The target was the phosphocarrier protein HPr from Collinsella.

Target sequence: MYSKTTTIVNASGLHARPAAVFAKQAGAYESKVTIRNITKASSALDATSMLSIMMLAAKQGDEVEIAAEGADEEKAVDELVQLLEDGCGE

Starting antibody Fv, with the heavy and light chains each numbered sequentially: VH: QVQLVQSGPEVKKPGASVKVSCKASGYTITEFDLSWVRQAPGQGLEWLGWILRNGRGANYAQKFQGRVTMTTDTSTSTASMELRSLRSDDTAVYYCARDTLSLLFYDDDDDDDDYPPWGQGTLVTVSS VL: DIQMTQSPVSLSASVGDRVTITCRASQSIDDFLNWYQQKPGRAPKLLIYYASNLQTGGPSRFSGRGSETEFSLTISSLQPEDFATYYCQQMEETPWTFGQGTKLEIK

Modelled complex:
């Protein structure tokens, strides 16, 4: 298992469009990827589900944790954290 | 090929509970997230909530928070919605439907033919 | 909650007419809007997803367009089987909300 935290930068948080971008990329890895909202004390949810990501209710400035377990776990987490820090294309 | 088949109509008294089931066939219930929507006679559509495909989370519209529970049973490929403390204005047809948000990933080569029709609907009548 | 306002509430038209139904969101929903067709006694059927994508198997006379707050559904040449009620639905922010519906009657 490998994990990192980062801060949500999107002005409207992880609403539908950034959630879709993140979920699509999270699904491209062999590892099982989860995400949780640390600021709101959420449980870890399946990062490949857009509805799970929207359930986080992650707003700008919230801290989230990305975790993965599998053969590509470090690549998955590092790239997904970078995607979040880039604003998921916004 | 893929279908969502709902349980039969229900007649209930105010204060009772109702459980509506939705069975997936031609695929497993764990392949997409599921929404529940209702329609009162002669009225428009109202979303009640969704349940995640793995059964580990649900989001309910604030209006139903505290009165609704959504579950899945992967062994029978069945989702259920229970509405408690029924009132006469809960009289409606209740539908289960595959969430459409995942269609964002579609292209012409993908499985959009697998998007099932909504469930046929379950009439719940609440009267004394 | 995001309010979706459809217009007109109802309309009558003849076979072969071009018909346009509109849907306005109370705030930007980007392109996260579906259109549904519902015939009497039946469940709603997805026609258009993400504002402009025709669901597979849908008739090509249906098209959608718009973004942000203003959306439309157009039927280019109305057919007798298009008699139905049409609903828009937003998916930008929970709760998912629907427009009030537009009942289309064929003269």
């Amino acid at each position: 298992m490998y994990s990192k935290t980062t801060t949500i930068v999107n002005a409207s948080g992880l609403h539908a469009r950034p959630a879709a971008v993140f979920a699509k990329q999270a699904g491209a890895y062999e590892s099982k990827v989860t995400i949780r909202n640390i600021t709101k004390a959420s449980s870890a949810l399946d990062a490949t589900s857009m509805l799970s990501i929207m359930m986080l209710a992650a707003k700008q400035g919230d801290e989230v944790e990305i975790a993965a377990e599998g053969a590509d776990e470090e690549k998955a987490v590092d790239e997904l954290v970078q995607l979040l820090e880039d604003g998921c294309g916004e | 090929q893929v279908q969502l088949v709902q349980s039969g109509p229900e007649v209930k008294k105010p204060g009772a509970s109702v459980k509506v089931s939705c069975k997936a066939s031609g695929y497993t219930i764990t392949e997409f997230d599921l929404s529940w929507v209702r329609q009162a006679p002669g009225q428009g559509l109202e979303w009640l909530g969704w349940i995640l495909r793995n059964g580990r989370g649900a989001n309910y519209a604030q209006k139903f928070q505290g009165r609704v529970t959504m579950t899945t049973d992967t062994s029978t490929s069945t989702a259920s919605m229970e509405l408690r403390s029924l009132r006469s204005d809960d009289t409606a047809v209740y539908y289960c439907a595959r969430d459409t948000l995942s269609l964002l990933f579609y292209d012409d080569d993908d499985d959009d033919d697998d998007y099932p029709p909504w469930g046929q609907g379950t009439l719940v009548t609440v009267s004394s | 909650d995001i309010q979706m306002t459809q217009s007109p509430v109802s309309l009558s038209a003849s076979v072969g007419d071009r018909v346009t139904i509109t849907c306005r969101a109370s705030q930007s929903i980007d392109d996260f809007l579906n259109w549904y067709q519902q015939k009497p006694g039946r469940a709603p059927k997805l026609l258009i997803y993400y504002a402009s994508n025709l669901q597979t198997g849908g008739p090509s006379r249906f098209s959608g367009r718009g973004s942000e707050t203003e959306f439309s559904l157009t039927i280019s040449s109305l057919q007798p089987e298009d008699f139905a009620t049409y609903y828009c639905q937003q998916m930008e922010e929970t709760p998912w909300t629907f427009g009030q519906g537009t009942k289309l009657e064929i003269k």

Every structure and every change in binding described here came from computer prediction, and none was measured in an experiment.

The first mutant combined heavy T28S with light D31G, and its predicted affinity was higher than that of the starting design. Heavy position 28, in CDR-H1, made no steady contact with the target as either threonine or serine. Light Asp31, in CDR-L1, had formed a salt bridge with the target's Arg17, which glycine could not keep, and heavy Leu104 also lost its packing against the target's Met50. These losses do not explain the gain, though they suggest that Arg17 did not need this particular acidic partner, perhaps because light Asp30 offered another. The mutant became the parent sequence, the design on which further mutations were made.

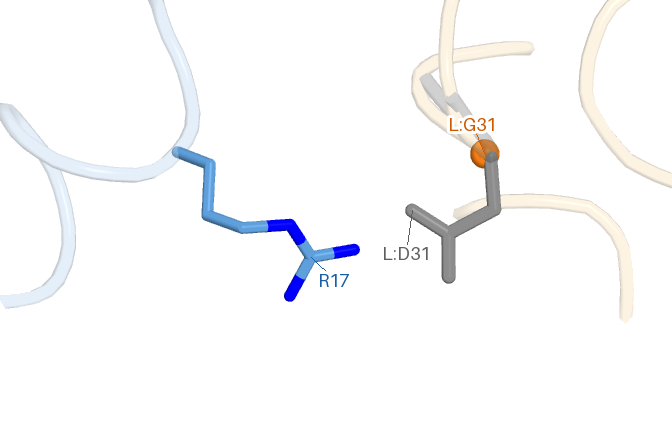
Light D31G beside the target's Arg17, with the old side chain in gray, the new one in orange and target residues in blue. Each close-up shows one of several predicted models, with close polar atoms joined by dashes; the text counts only contacts that most of the models share.

Heavy D99E was predicted to be neutral. This CDR-H3 residue rested against the target's Leu51 both as aspartate and as glutamate. The mutation kept the charge and added one methylene group, for which the site apparently had room but no particular use. The parent sequence kept Asp99.

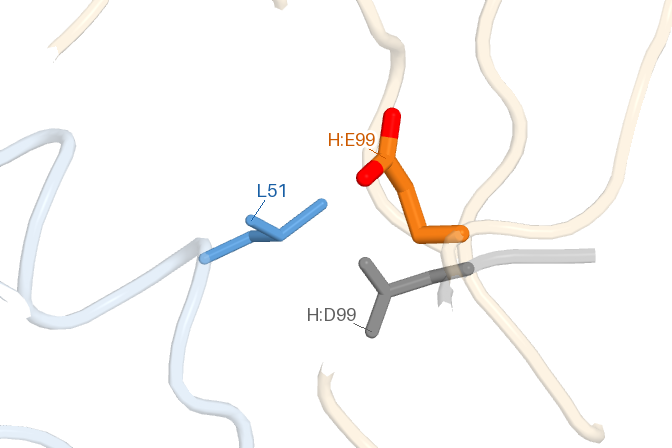
Heavy D99E and the target's Leu51.

With heavy L52Y and light F32I/E92F, computed binding went down sharply, and the mutant was set aside. In the parent sequence, heavy Leu52 in CDR-H2 lay against a largely hydrophobic patch formed by the target's Leu45, Leu51, Ser52 and Met55. Light Phe32 covered the target's Ala16 and Arg17, and light Glu92 hydrogen-bonded to its His15. The mutant could not be placed on the target with confidence, so its new contacts were unknown. A bulkier ring at heavy 52, the loss of a flat aromatic face at light 32 or the loss of a polar group at light 92 could each have contributed.

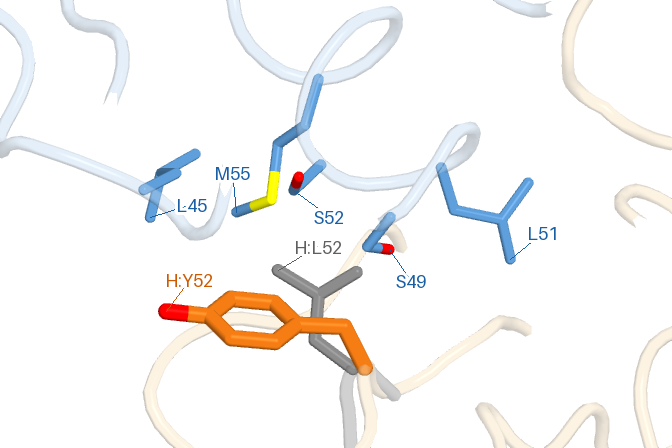
Heavy L52Y, overlaid on the parent sequence's pose, with the target's Leu45, Ser49, Leu51, Ser52 and Met55.

Heavy S28N/E31D left predicted affinity about where it was. Neither CDR-H1 position had a steady contact with the target before or after, so exchanging one polar or acidic side chain for another probably altered little beyond the solvent-facing surface. Neither mutation was kept.

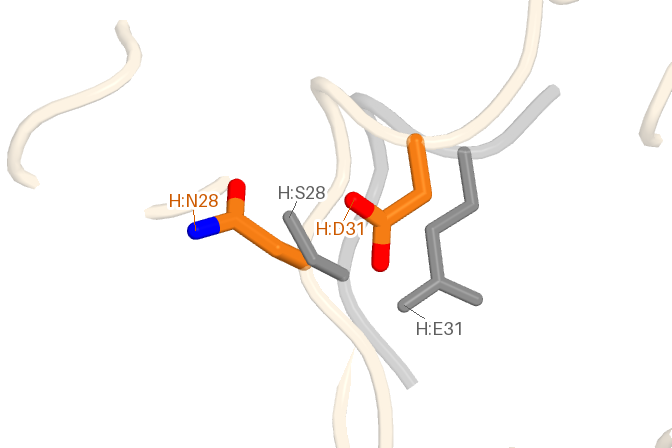
Heavy S28N/E31D, with no target residue near enough to be drawn.

The mutant carrying heavy L104I and light E92V was expected to be a much weaker binder, and its position on the target was uncertain. Heavy Leu104 had no steady contact in the parent sequence, whereas light Glu92, in CDR-L3, supplied the hydrogen bond to the target's His15. Valine's side chain cannot make that bond, which makes light 92 the more obvious suspect. However, a beta-branched isoleucine at heavy 104 might also have changed the shape of CDR-H3. Both mutations were dropped.

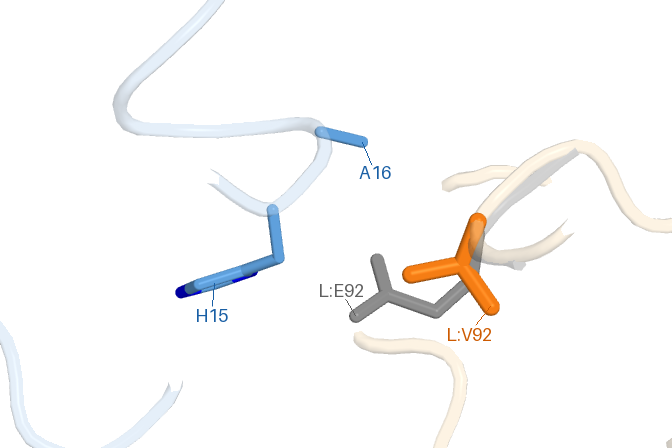
Light E92V, overlaid on the parent sequence's pose, with the target's His15 and Ala16.

Heavy L52F/R53K/L101W was predicted to be strongly deleterious. Before the change, heavy Leu52 sat on the patch around the target's Leu51 and Met55, heavy Arg53 only grazed its Asp46 and Ser49, and heavy Leu101 leaned on its Met50. No reliable binding geometry emerged afterward. Lysine preserved the charge at position 53, while the other two mutations put large rings where leucines already met the target, so crowding is a plausible cause. The parent sequence stayed as it was.

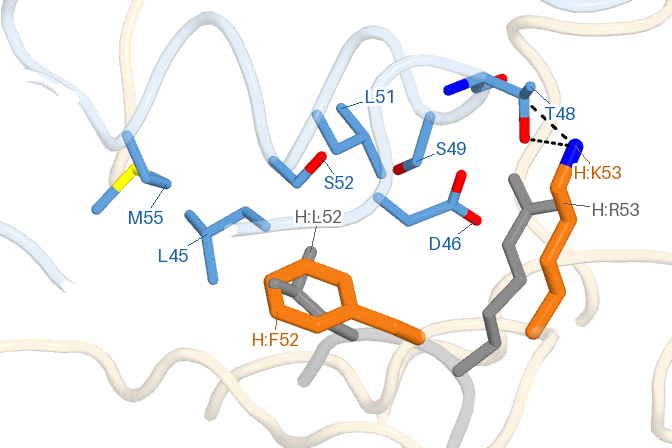
Heavy L52F/R53K with the target's Leu45, Asp46, Thr48, Ser49, Leu51, Ser52 and Met55.

For heavy L52F/D99N together with light F32S, predicted affinity was lower, and the mutations were not carried forward. Phenylalanine again replaced the leucine on the hydrophobic patch. Heavy Asp99, which touched the target's Leu51, lost its charge, and light Phe32 gave up the ring that had covered the target's Ala16 and Arg17. The modelled complex was too uncertain to show what replaced these contacts, and the three effects could not be separated.

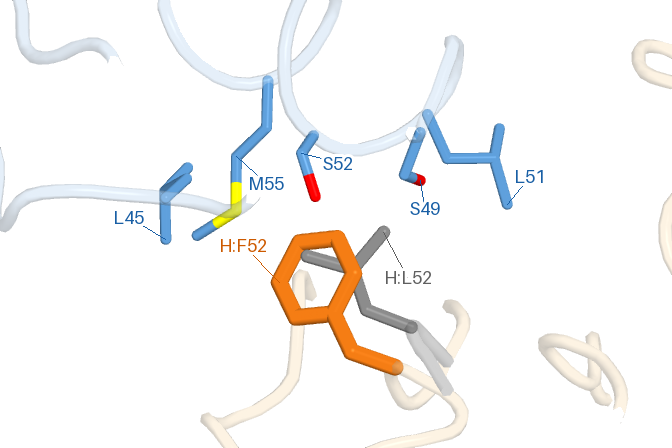
Heavy L52F with the target's Leu45, Ser49, Leu51, Ser52 and Met55.

When heavy A58Y was paired with light W96R, computed binding fell steeply and no dependable pose was found. Heavy Ala58 had just brushed the target's Met55, and light Trp96 had packed against its Met54. Methionine's sulfur and nonpolar chain sit well against an aromatic ring, whereas arginine would bring a charge that is costly to bury. That may account for the drop, although the much larger side chain at heavy 58 could also have interfered. The mutant was discarded.

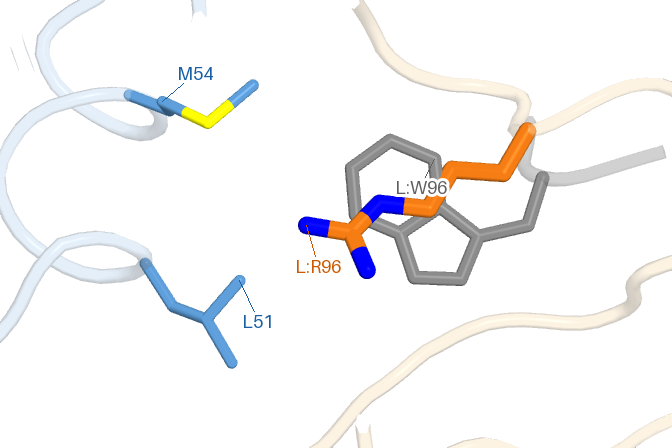
Light W96R with the target's Leu51 and Met54.

Heavy L52I, made on its own, was expected to give a weaker binder and was not adopted. Leucine had reached the target's Leu45, Leu51, Ser52 and Met55, while the isoleucine mutant had no trustworthy placement. The two side chains are equal in size and similarly hydrophobic, but isoleucine branches closer to the backbone. The position therefore seemed sensitive to shape, a reading consistent with the tyrosine and phenylalanine mutants as well.

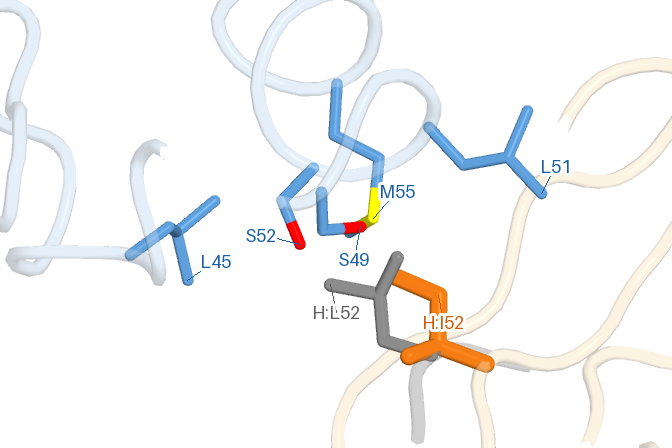
Heavy L52I with the target's Leu45, Ser49, Leu51, Ser52 and Met55.

Predicted affinity was far lower for heavy W50H. The tryptophan, in CDR-H2, had packed against the target's Leu51 and Met55, and with histidine there the antibody could no longer be positioned confidently. Histidine is still aromatic but is much more polar, and its ring nitrogens would probably have found no hydrogen-bond partners between two such greasy side chains. The parent sequence was unchanged.

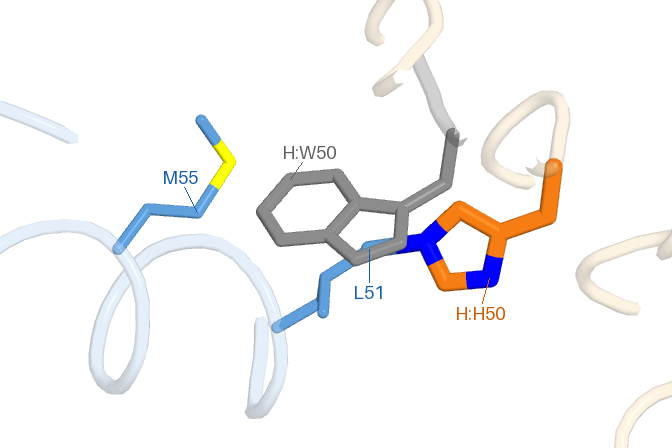
Heavy W50H with the target's Leu51 and Met55.

Heavy D33E/G57H with light T94I was predicted to be beneficial. Heavy Glu33 did what the aspartate had done, hydrogen-bonding to the target's Ser49 and resting on its Leu51. Heavy Gly57 had scarcely reached the target's Met55, but histidine packed on both Met55 and Leu45 and made a hydrogen bond to Ser43. Light Thr94 had no steady contact, whereas isoleucine met the target's Met54, a natural partner for a nonpolar side chain. Heavy Arg53 also gained a salt bridge with the target's Asp46. The wider interface offers a reasonable explanation, though no single mutation could be credited. All three entered the parent sequence.

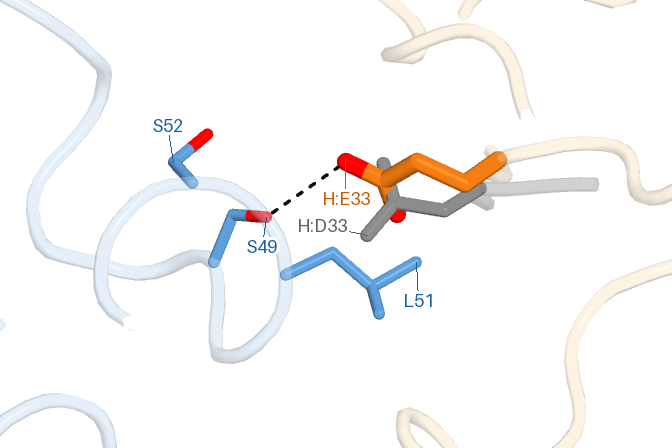
Heavy D33E with the target's Ser49, Leu51 and Ser52.

Computed binding held roughly steady with heavy H57G/L101T. Returning to glycine removed the contacts with the target's Ser43 and Leu45 and left only a faint touch on Met55. Threonine at heavy 101 kept the leucine's contact with the target's Met50 but not the one with Leu51, and heavy Phe105 slipped off Met50. Unless the two mutations offset each other, the histidine's contacts mattered less than they appeared to. The parent sequence retained His57 and Leu101.

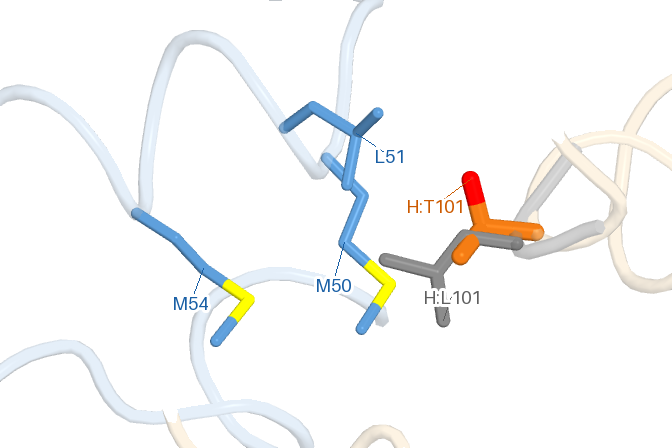
Heavy L101T with the target's Met50, Leu51 and Met54.

The heavy H57V/F105W mutant was expected to be a weaker binder. Valine still packed on the target's Met55 but lost Leu45 and the hydrogen bond to Ser43. In CDR-H3, heavy Phe105 had lain across the target's Ala20, Ala23, Lys24 and Met50, and tryptophan kept all of these except Ala23. Since removing the histidine had just been tolerated, a poorer fit of the larger ring on this helical surface is a reasonable guess, but a penalty from valine itself could not be excluded. Neither mutation was retained.

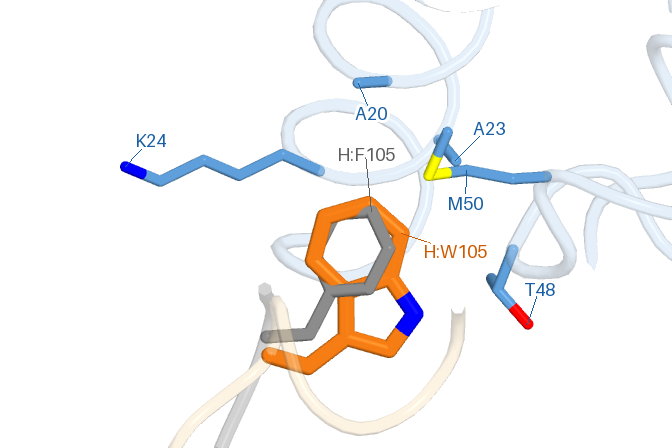
Heavy F105W with the target's Ala20, Ala23, Lys24, Thr48 and Met50.

With heavy W50L, computed binding went up. Tryptophan had been packing on the target's Leu51, while leucine only skimmed Leu51 and Met55. The hydrogen bond from heavy Glu33 to the target's Ser49 disappeared, as did the salt bridge from heavy Arg53 to its Asp46 and the packing of heavy His57 on its Met55. The contacts thus give no explanation for the gain. Taken with the histidine mutant, which was made on an earlier parent sequence, the result suggests that nonpolar character mattered more here than an aromatic ring. Leu50 was carried forward.

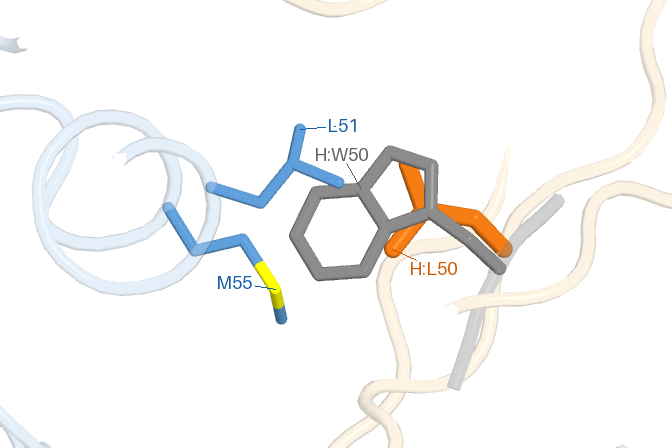
Heavy W50L with the target's Leu51 and Met55.

Heavy Y106D combined with light E92S/E93Y gave a higher predicted affinity. Heavy 106 had no steady target contact in either form. Light Ser92 gave up the glutamate's packing and hydrogen bond with the target's His15 but preserved a backbone-to-backbone hydrogen bond with its Ala16. Next door, light Glu93 had hardly touched the target's Met54, whereas tyrosine packed on Ser12 and His15 and hydrogen-bonded to Ser12. Heavy Leu50 also settled onto the target's Leu51, while light Tyr50 lost a hydrogen bond to its Arg17. Tyrosine's ring and hydroxyl suit a histidine and a serine, and may have more than replaced what Glu92 provided, though that effect was not isolated. This mutant became the parent sequence.

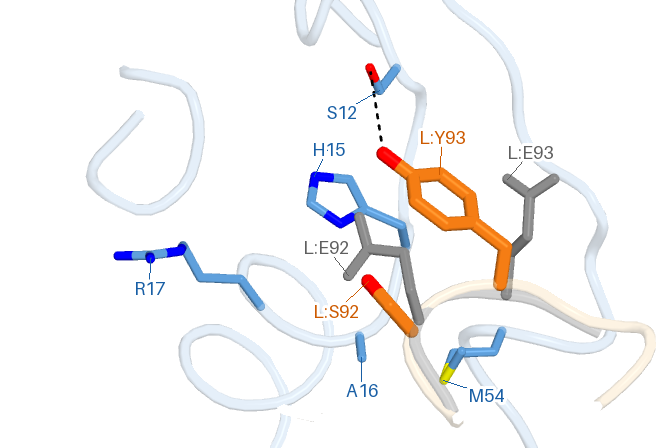
Light E92S/E93Y with the target's Ser12, His15, Ala16, Arg17 and Met54.

The combination of heavy N59P and light D30N was predicted to be highly deleterious. Light Asn30 still lay against the target's Arg17 but, being uncharged, lost the aspartate's salt bridge. Heavy Pro59 touched the target's Met55 as asparagine had, and heavy His57 regained contact there, yet heavy Leu52 came off the target's Ser52 and heavy Asp99 came off its Leu51. With light Asp31 already gone, Arg17 may have lost an essential countercharge. Proline may also have distorted the heavy-chain backbone. The parent sequence kept both original residues.

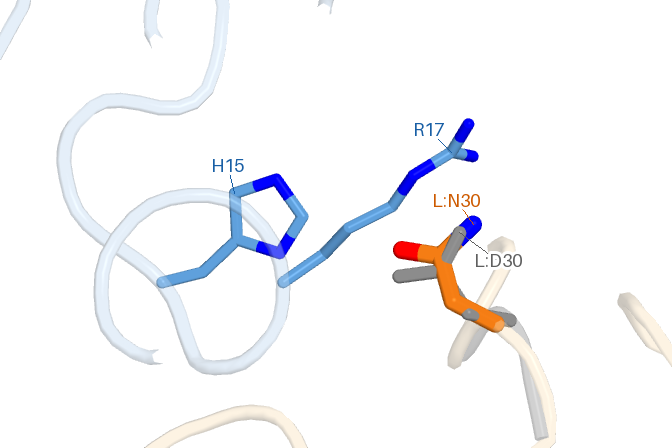
Light D30N with the target's His15 and Arg17.

Heavy R56L with light S92V/Y93S was expected to be a far weaker binder and was not taken further. Heavy 56 had no steady contact before or after, and light Val92 maintained the backbone hydrogen bond to the target's Ala16. Light Ser93, however, lost all of the tyrosine's contacts with the target's Ser12 and His15 and merely grazed Met54. Heavy Leu50 also left the target's Leu51, and heavy Phe105 left its Ala23 and Lys24. The result fits the idea that His15 needed a partner at light 92 or 93, since the earlier E92F and E92V mutants also removed that partner, although each carried other mutations too.

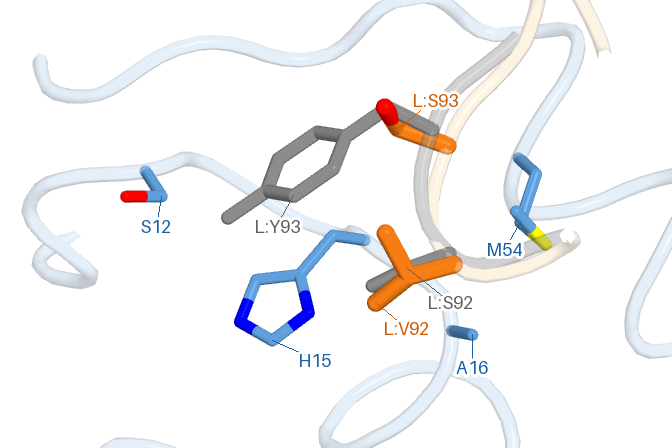
Light S92V/Y93S with the target's Ser12, His15, Ala16 and Met54.

Predicted affinity was essentially unchanged by heavy L101S. Leucine had packed on the target's Met50 and Leu51, and serine kept only Leu51. Along with the threonine mutant, this suggested that the position did not need a large hydrophobic side chain, even though it sat beside two nonpolar target residues. The parent sequence kept Leu101.

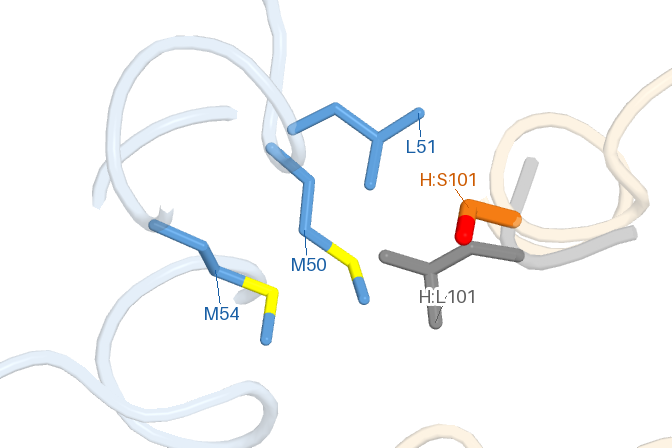
Heavy L101S with the target's Met50, Leu51 and Met54.

The best design overall carried heavy T28S/D33E/W50L/G57H/Y106D and light D31G/E92S/E93Y/T94I. It was expected to be a much stronger binder than the starting antibody, and its interface was modelled with confidence.

Final sequence: VH: QVQLVQSGPEVKKPGASVKVSCKASGYSITEFELSWVRQAPGQGLEWLGLILRNGRHANYAQKFQGRVTMTTDTSTSTASMELRSLRSDDTAVYYCARDTLSLLFDDDDDDDDDYPPWGQGTLVTVSS VL: DIQMTQSPVSLSASVGDRVTITCRASQSIDGFLNWYQQKPGRAPKLLIYYASNLQTGGPSRFSGRGSETEFSLTISSLQPEDFATYYCQQMSYIPWTFGQGTKLEIK

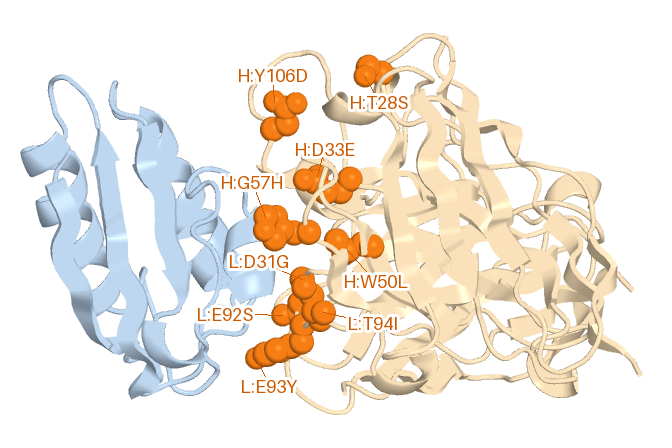
The final complex, with the target in pale blue, the binder in pale orange and side chains that differ from the start as orange spheres.

For this target, the predictions favored a well-fitted, mostly nonpolar cover over its helical Met50, Leu51, Met54 and Met55. The clearest preferences, from single mutations, were for leucine over isoleucine at heavy 52 and for leucine over tryptophan at heavy 50, where histidine fared much worse. Light Ile94 and Trp96 completed that cover, and heavy Phe105 spanned the target's Ala20, Ala23, Lys24 and Met50, with heavy Asp107 forming a salt bridge to Lys24 in the final model.

On the other side of the site, the favored designs met the target's Arg17 with an acid at light 30 and an aromatic ring at light 32. They also had a small serine at light 92, whose backbone bonded to the target's Ala16, and a tyrosine at light 93 against its Ser12 and His15. Those preferences came from combined mutations and are less certain individually. Heavy 99 accepted either acid, heavy 101 accepted small polar residues, and heavy 28, 31 and 57 appeared to have some freedom.

The predictions argued against histidine at heavy 50 and isoleucine at heavy 52. More tentatively, they disfavored bulkier rings at heavy 52, 101 or 105, arginine at light 96, proline at heavy 59, and any change that left the target's Arg17 without a countercharge or its His15 without a partner.